# Exploring a minibinder interface on ribonuclease H

The surface we are looking at belongs to ribonuclease H from Nitrososphaerota. Our binder covers an exposed stretch of β-strand, a neighboring loop and parts of the surrounding helices, an area that mixes hydrophobic and charged side chains.

Here is the target: MKALKIFFDGSSHGNPGPSGIGIIILDELGRILVKFSKFIGFGTNNEAEYHALIEALRRAIHLNAEKIELYSDSELVVKQVKGVYSVKDEKLKRLHLKCVELLKNFKEFEIKYIPRELNVEADRLANDAIAKYLKKIEK

And here is the starting minibinder, 75 residues long, which meets the target with two helices: MTKEERLAEVEAMMRELYDAWEIYSAEFSKLDDEAIKRGKKSAEYIRVKRIVEELSDEQMVLFIEKVSLKKKLAQ

Folding the sequences together gives this model.
């Protein structure tokens, strides 16, 4: 069974503010298959986290993964994806629903909370995307 | 105009731009879903994507000014 480990993070510099996503996908041996970042416009931290998850799932589908392990430093996203917390915000409901639909493409998935200190590379990628966009506009 | 007055003006403009950006971003999300299902991007997809990008650019320009004004006022 092809299995991937996926670290994702969304960052927003304000609430709402300029937002970016960072994604790292590893194979079973811990080798990096994907290292991706993108500026995603303006939004909240929770919206950015969900956008990061959506992009990570799309990429895992293109890699033909059957099993995925998702790692997030957002307790809210982890618990909402697990179905432990309800999703009340209408924008987050739409993003959450998209994640649920994408997750149906895998035979198995797990989502796990990790402390921020263990998600540093995904965080750095998200913030780098914002910084690059800032430099583009400042020129 | 004082720095305080300009900051208030910038924040008001940013709220207006964010409201517009939200509307077009929701529309773009639907167009993006359609593009994935069909395997092609419509003319409307391209047009709305550009609007979202322009609104994002405008918001970033004002965000840069907001940060600068806040730093000057904190001195």

All the structures and binding outcomes we discuss are computed predictions rather than measurements. Each mutant is built from the best design so far, the working design, and compared with it. Replacements are always in the binder.

## I36A

We begin on the first helix, where I36 rests against target R58, and replace it with alanine. With I36A in place, the binder is predicted to underperform the working design by a wide margin. It has no reliable bound arrangement, so we cannot inspect new contacts. Alanine is probably too short to cover the hydrocarbon portion of the arginine.

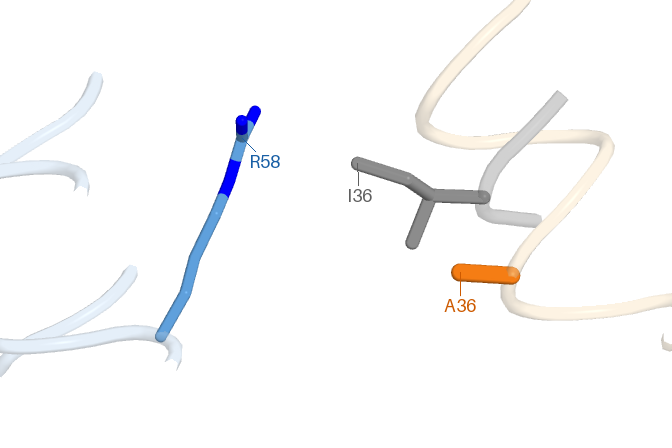
I36A is shown near target R58, with the old side chain gray, the new one orange and target residues blue, as in all the close-ups. Throughout, dashed lines are the polar contacts of just the one model drawn; some don't hold up in repeat predictions, and the text doesn't count them.

## E22D and D33S

On the same helix, E22 lies against target K91 and forms a salt bridge with it, close to the like charge of target E47. D33 pairs with target K98. With E22D and D33S installed, we expect a far inferior binder. Its placement on the target becomes uncertain. Serine cannot make a salt bridge, which may matter, but this mutant cannot separate the two replacements.

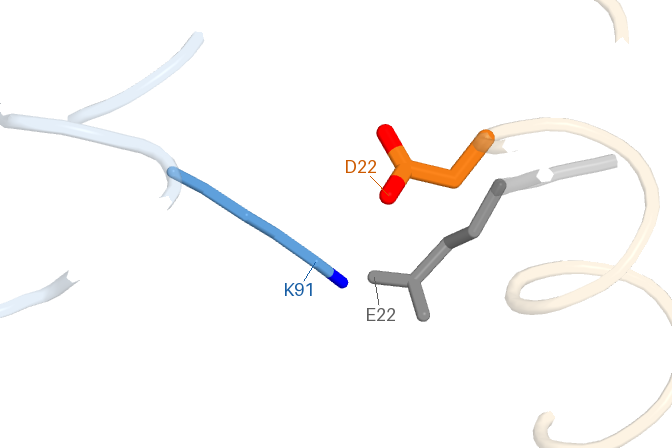
E22D is shown with target K91.

## F63L

On the second helix, F63 contacts target P18 and F42. Under F63L, the predicted affinity moves sharply downward, and no convincing complex emerges. Perhaps branched leucine fits this spot poorly in the starting design, but we have no contacts to settle the question.

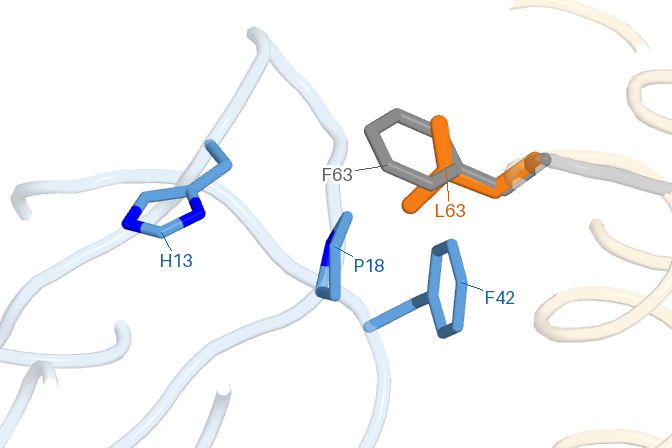
F63L, laid onto the earlier design's pose, is shown with target H13, P18 and F42.

## D33P and F63P

Now proline replaces both D33, the partner of target K98, and F63, which meets target P18 and F42. In the prediction, this mutant ranks far below the working design as a binder, without a well-defined position on the target. Proline lacks the backbone NH that a helix uses for hydrogen bonding, so either replacement could distort the binder.

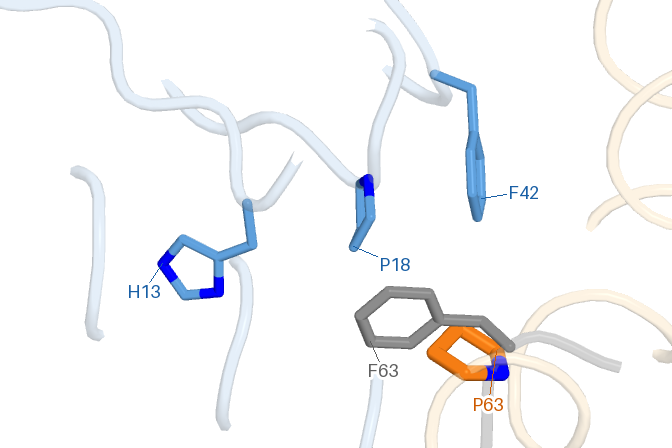
F63P, laid onto the earlier design's pose, is shown with target H13, P18 and F42.

## W21P and D32Y

Back on the first helix, W21 lies over target G41 and F42, while D32 forms a salt bridge with target R58. Together, W21P and D32Y are predicted to be highly unfavorable for binding. We get no dependable complex. A disturbed helix, a missing ring and a lost charge are all plausible causes.

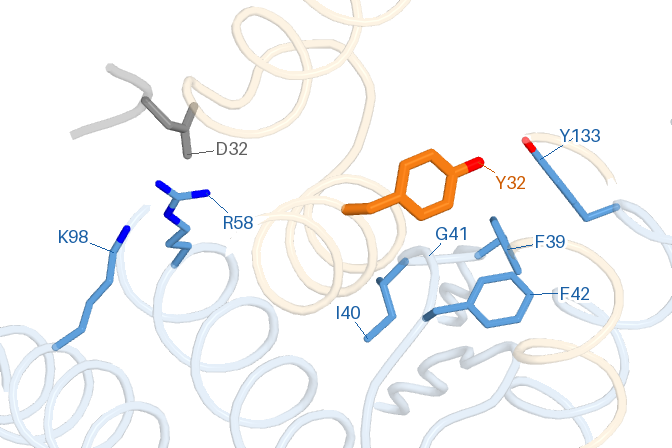
D32Y, laid onto the earlier design's pose, is shown with target F39, I40, G41, F42, R58, K98 and Y133.

## E22D and Q59M

Here we shorten E22, which sits by target K91 and E47, and put methionine in place of Q59, a second-helix contact with target F42. The combination of E22D and Q59M improves predicted binding, and it becomes the working design.

D22 retains the salt bridge to K91 and is no longer close to E47, which may relieve repulsion. M59 still meets F42, offering the ring a more hydrophobic partner. Either could account for the gain. Notice that E22D is tolerated here, which casts suspicion on D33S in the earlier pair.

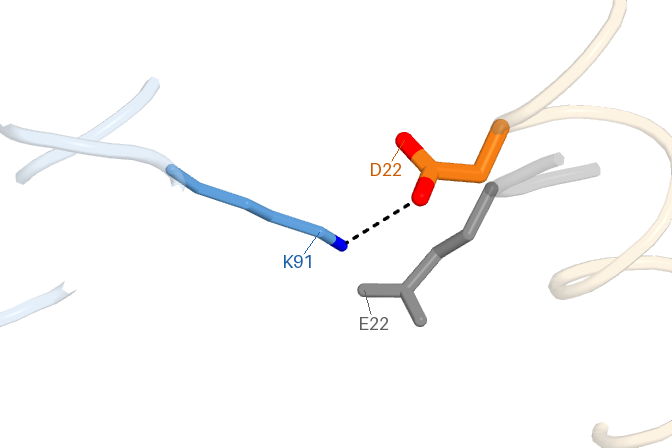
E22D is shown beside target K91.

## Y18R and D57K

Binder Y18, on the first helix, touches target P16 and F42 and hydrogen-bonds to target K91. Binder D57, on the second, hydrogen-bonds to target Y133 and contacts I137. With Y18R and D57K in place, the modelled binder appears to fall far short of the working design. How it would sit is unclear. Arginine might be repelled by K91, and lysine cannot accept hydrogen bonds as aspartate does, but we cannot apportion the loss.

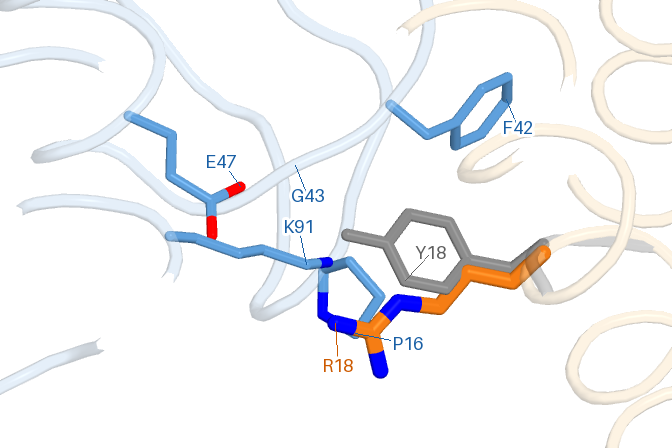
Y18R, laid onto the earlier design's pose, is shown with target P16, F42, G43, E47 and K91.

## W21Y and F63Y

Next, two rings become tyrosines: W21, over target G41 and F42, and F63, which in the working design rests on target P18. With W21Y and F63Y installed, we expect a superior binder, and we carry both forward.

Y21 preserves the old contacts and adds a hydrogen bond to the backbone of F42. Y63 reaches target L134 as well as P18, while binder I36 slips away from target R58. The hydrogen bond is an attractive explanation, since an exposed strand offers backbone partners, but either tyrosine may contribute.

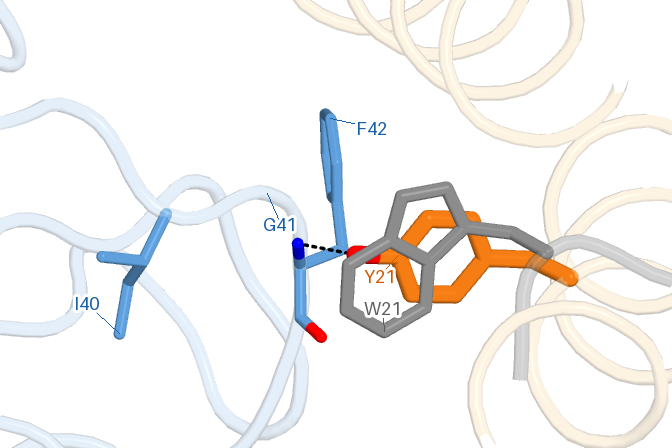
W21Y is shown with target I40, G41 and F42.

## Y18F and D22S

Both Y18 and D22 make polar contacts with target K91, and Y18 also lies against target P16 and F42. Under Y18F and D22S, the computed affinity moves downward. F18 keeps the ring contacts and adds target G43, but has no hydroxyl for K91. S22 offers the lysine a hydrogen bond in place of a salt bridge. A weaker hold on K91 is the likely cost.

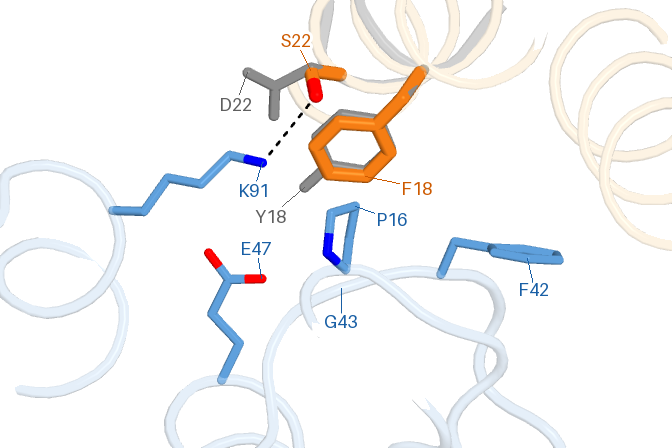
Y18F and D22S are shown with target P16, F42, G43, E47 and K91.

## Y21L

Y21 covers target G41 and F42 and bonds to the F42 backbone. With Y21L, the predicted ranking puts the binder far below the working design.

Leucine makes no lasting contact with the target, and the interface shifts. Binder Y63 gains contact with target F42 and a hydrogen bond to the H13 backbone, while binder D57 and I64 lose their contacts with target I137 and L134, respectively. Since tryptophan and tyrosine both reach the strand, I infer that this position needs a broad, flat ring.

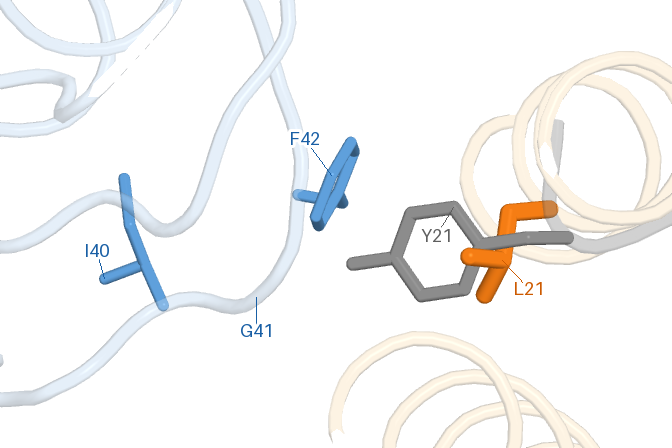
Y21L is shown with target I40, G41 and F42.

## M60W

M60, on the second helix, nestles among target P18, F39, F42, Y133, L134 and I137. M60W is predicted to be strongly unfavorable for binding.

Tryptophan touches the same residues, but binder D57 loses its hydrogen bond to Y133 and its contact with I137. Binder Y18 gains contact with target G43 and a hydrogen bond to E47, evidently without compensating. The rigid ring may be too bulky for a site that flexible methionine fills comfortably.

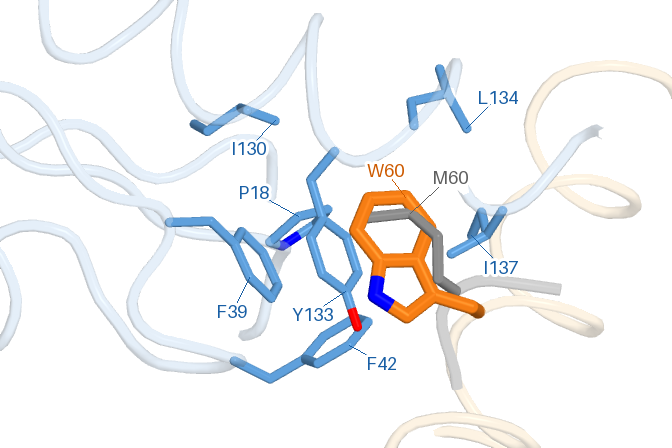
M60W is shown with target P18, F39, F42, I130, Y133, L134 and I137.

## Y18F and V61N

We return to Y18, with its contacts to target P16, F42 and K91, and also replace V61, a second-helix residue that only grazes target I137. Y18F with V61N greatly weakens predicted binding.

F18 again adds target G43 and gives up the K91 hydrogen bond, while N61 remains marginal to the interface. These contacts do not explain the size of the drop. Asparagine's low helix propensity may add to the cost of the missing hydroxyl.

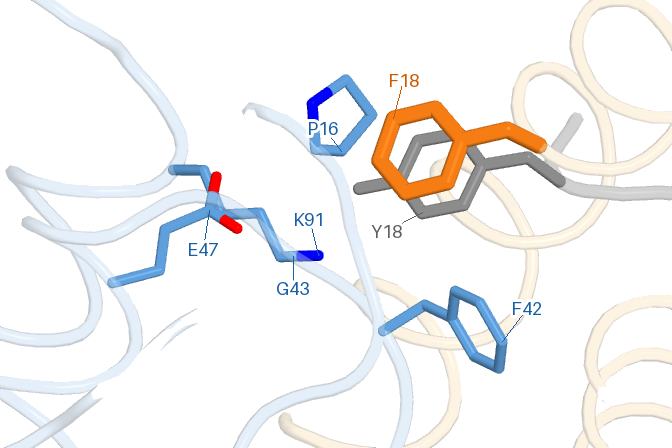
Y18F is shown with target P16, F42, G43, E47 and K91.

## D22H

This mutant changes only D22, the salt-bridge partner of target K91. With D22H in place, the modelled binder appears to underperform the working design. Histidine touches the lysine without pairing with its charge, and binder Y18 loses its own hydrogen bond to K91. A new bond from binder S56 to target Y133 does not offset this. As with the serine mutant, the inference is that K91 prefers an acidic partner.

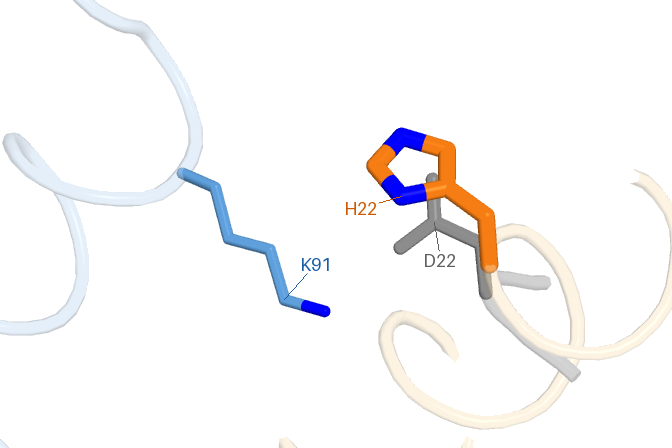
D22H is shown with target K91.

## S56Y

S56, on the second helix, only brushes target G41, F42 and Y133. With S56Y installed, the prediction is for an inferior binder. Yet tyrosine makes fuller contact with these residues and also reaches target F39. The contacts leave the loss unexplained, although crowding is possible.

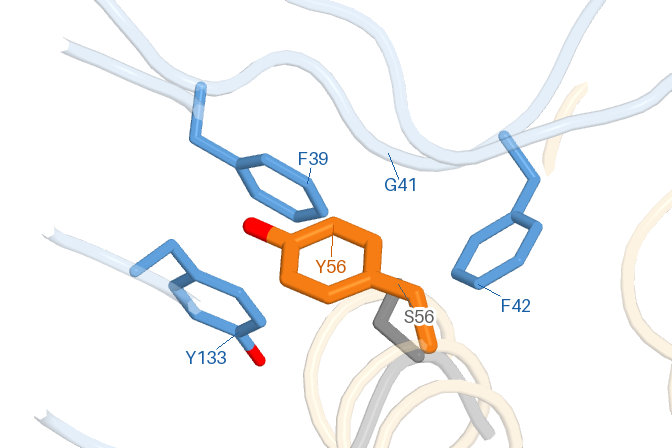
S56Y is shown with target F39, G41, F42 and Y133.

## Y63Q

Y63 rests against target P18 and L134. Under Y63Q, the predicted affinity hardly moves, and we keep tyrosine. Glutamine retains P18 and lets go of L134, so neither the ring nor the L134 contact seems essential here. The earlier leucine result may reflect its branched shape or the different design in which it was tried.

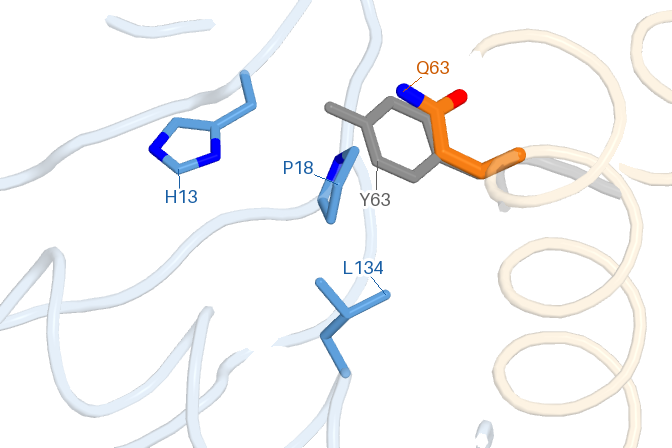
Y63Q is shown with target H13, P18 and L134.

## I36F

In the working design, I36 makes only glancing contact with target R58. With I36F, the binder is predicted to rank far above the working design, and we adopt the replacement.

Phenylalanine settles against target R58, I61, H62 and L102, and binder D33 gains contact with target K98. The ring probably covers a patch that isoleucine cannot span. That fits the alanine mutant, where a smaller side chain fares much worse.

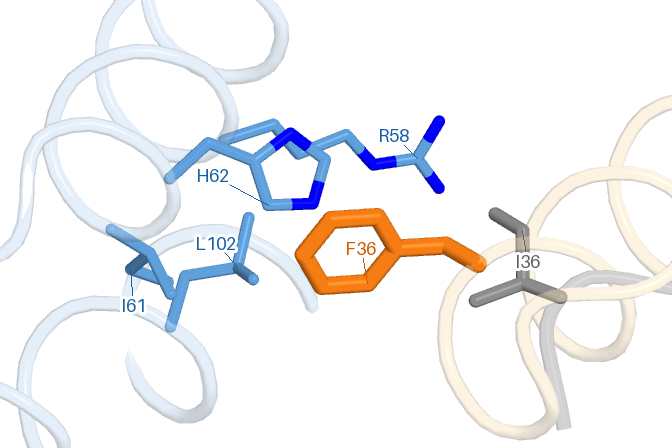
I36F is shown with target R58, I61, H62 and L102.

## What this target wants

The best design overall carries W21Y, E22D, I36F, Q59M and F63Y. It is predicted to bind far better than the starting design, with a confidently modelled interface.

Its sequence is: MTKEERLAEVEAMMRELYDAYDIYSAEFSKLDDEAFKRGKKSAEYIRVKRIVEELSDEMMVLYIEKVSLKKKLAQ

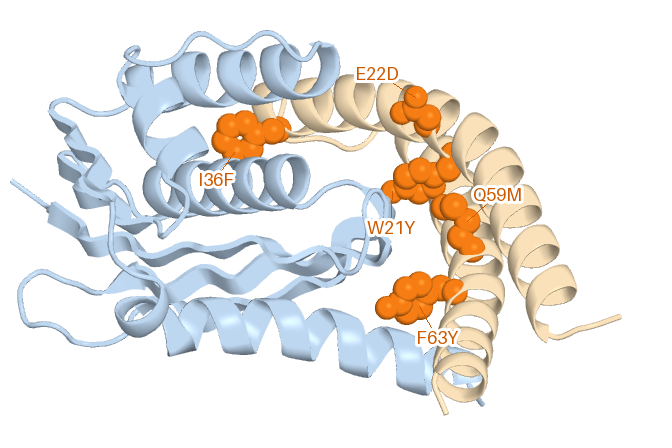
The whole final complex shows the target in pale blue and the binder in pale orange, with side chains that differ from the start as orange spheres.

On the binder's first helix, the predictions favor phenylalanine at 36 for the patch around target I61 and L102, and an aromatic ring at 21 over target G41 and F42. Single replacements support both. Around target K91, they favor an acid at 22 and tyrosine at 18, though position 18 was only ever changed alongside another. Binder D32 and D33 both pair with target R58 in the final complex, and S29 hydrogen-bonds to target K98, but none of these was tested alone.

On the second helix, the predictions favor flexible methionine at 60, amid target P18, F39, Y133, L134 and I137. It is supported by M59 against target F42, I64 against target L134, I137 and E138, and D57 bonded to target Y133. Position 63 accepts tyrosine or glutamine.

They argue against alanine at 36, leucine at 21 or 63, large rings at 56 and 60, removing the charge at 22, and probably proline within either helix. Extra contact alone does not ensure better predicted binding: the side chain has to suit the space and chemistry that the target offers.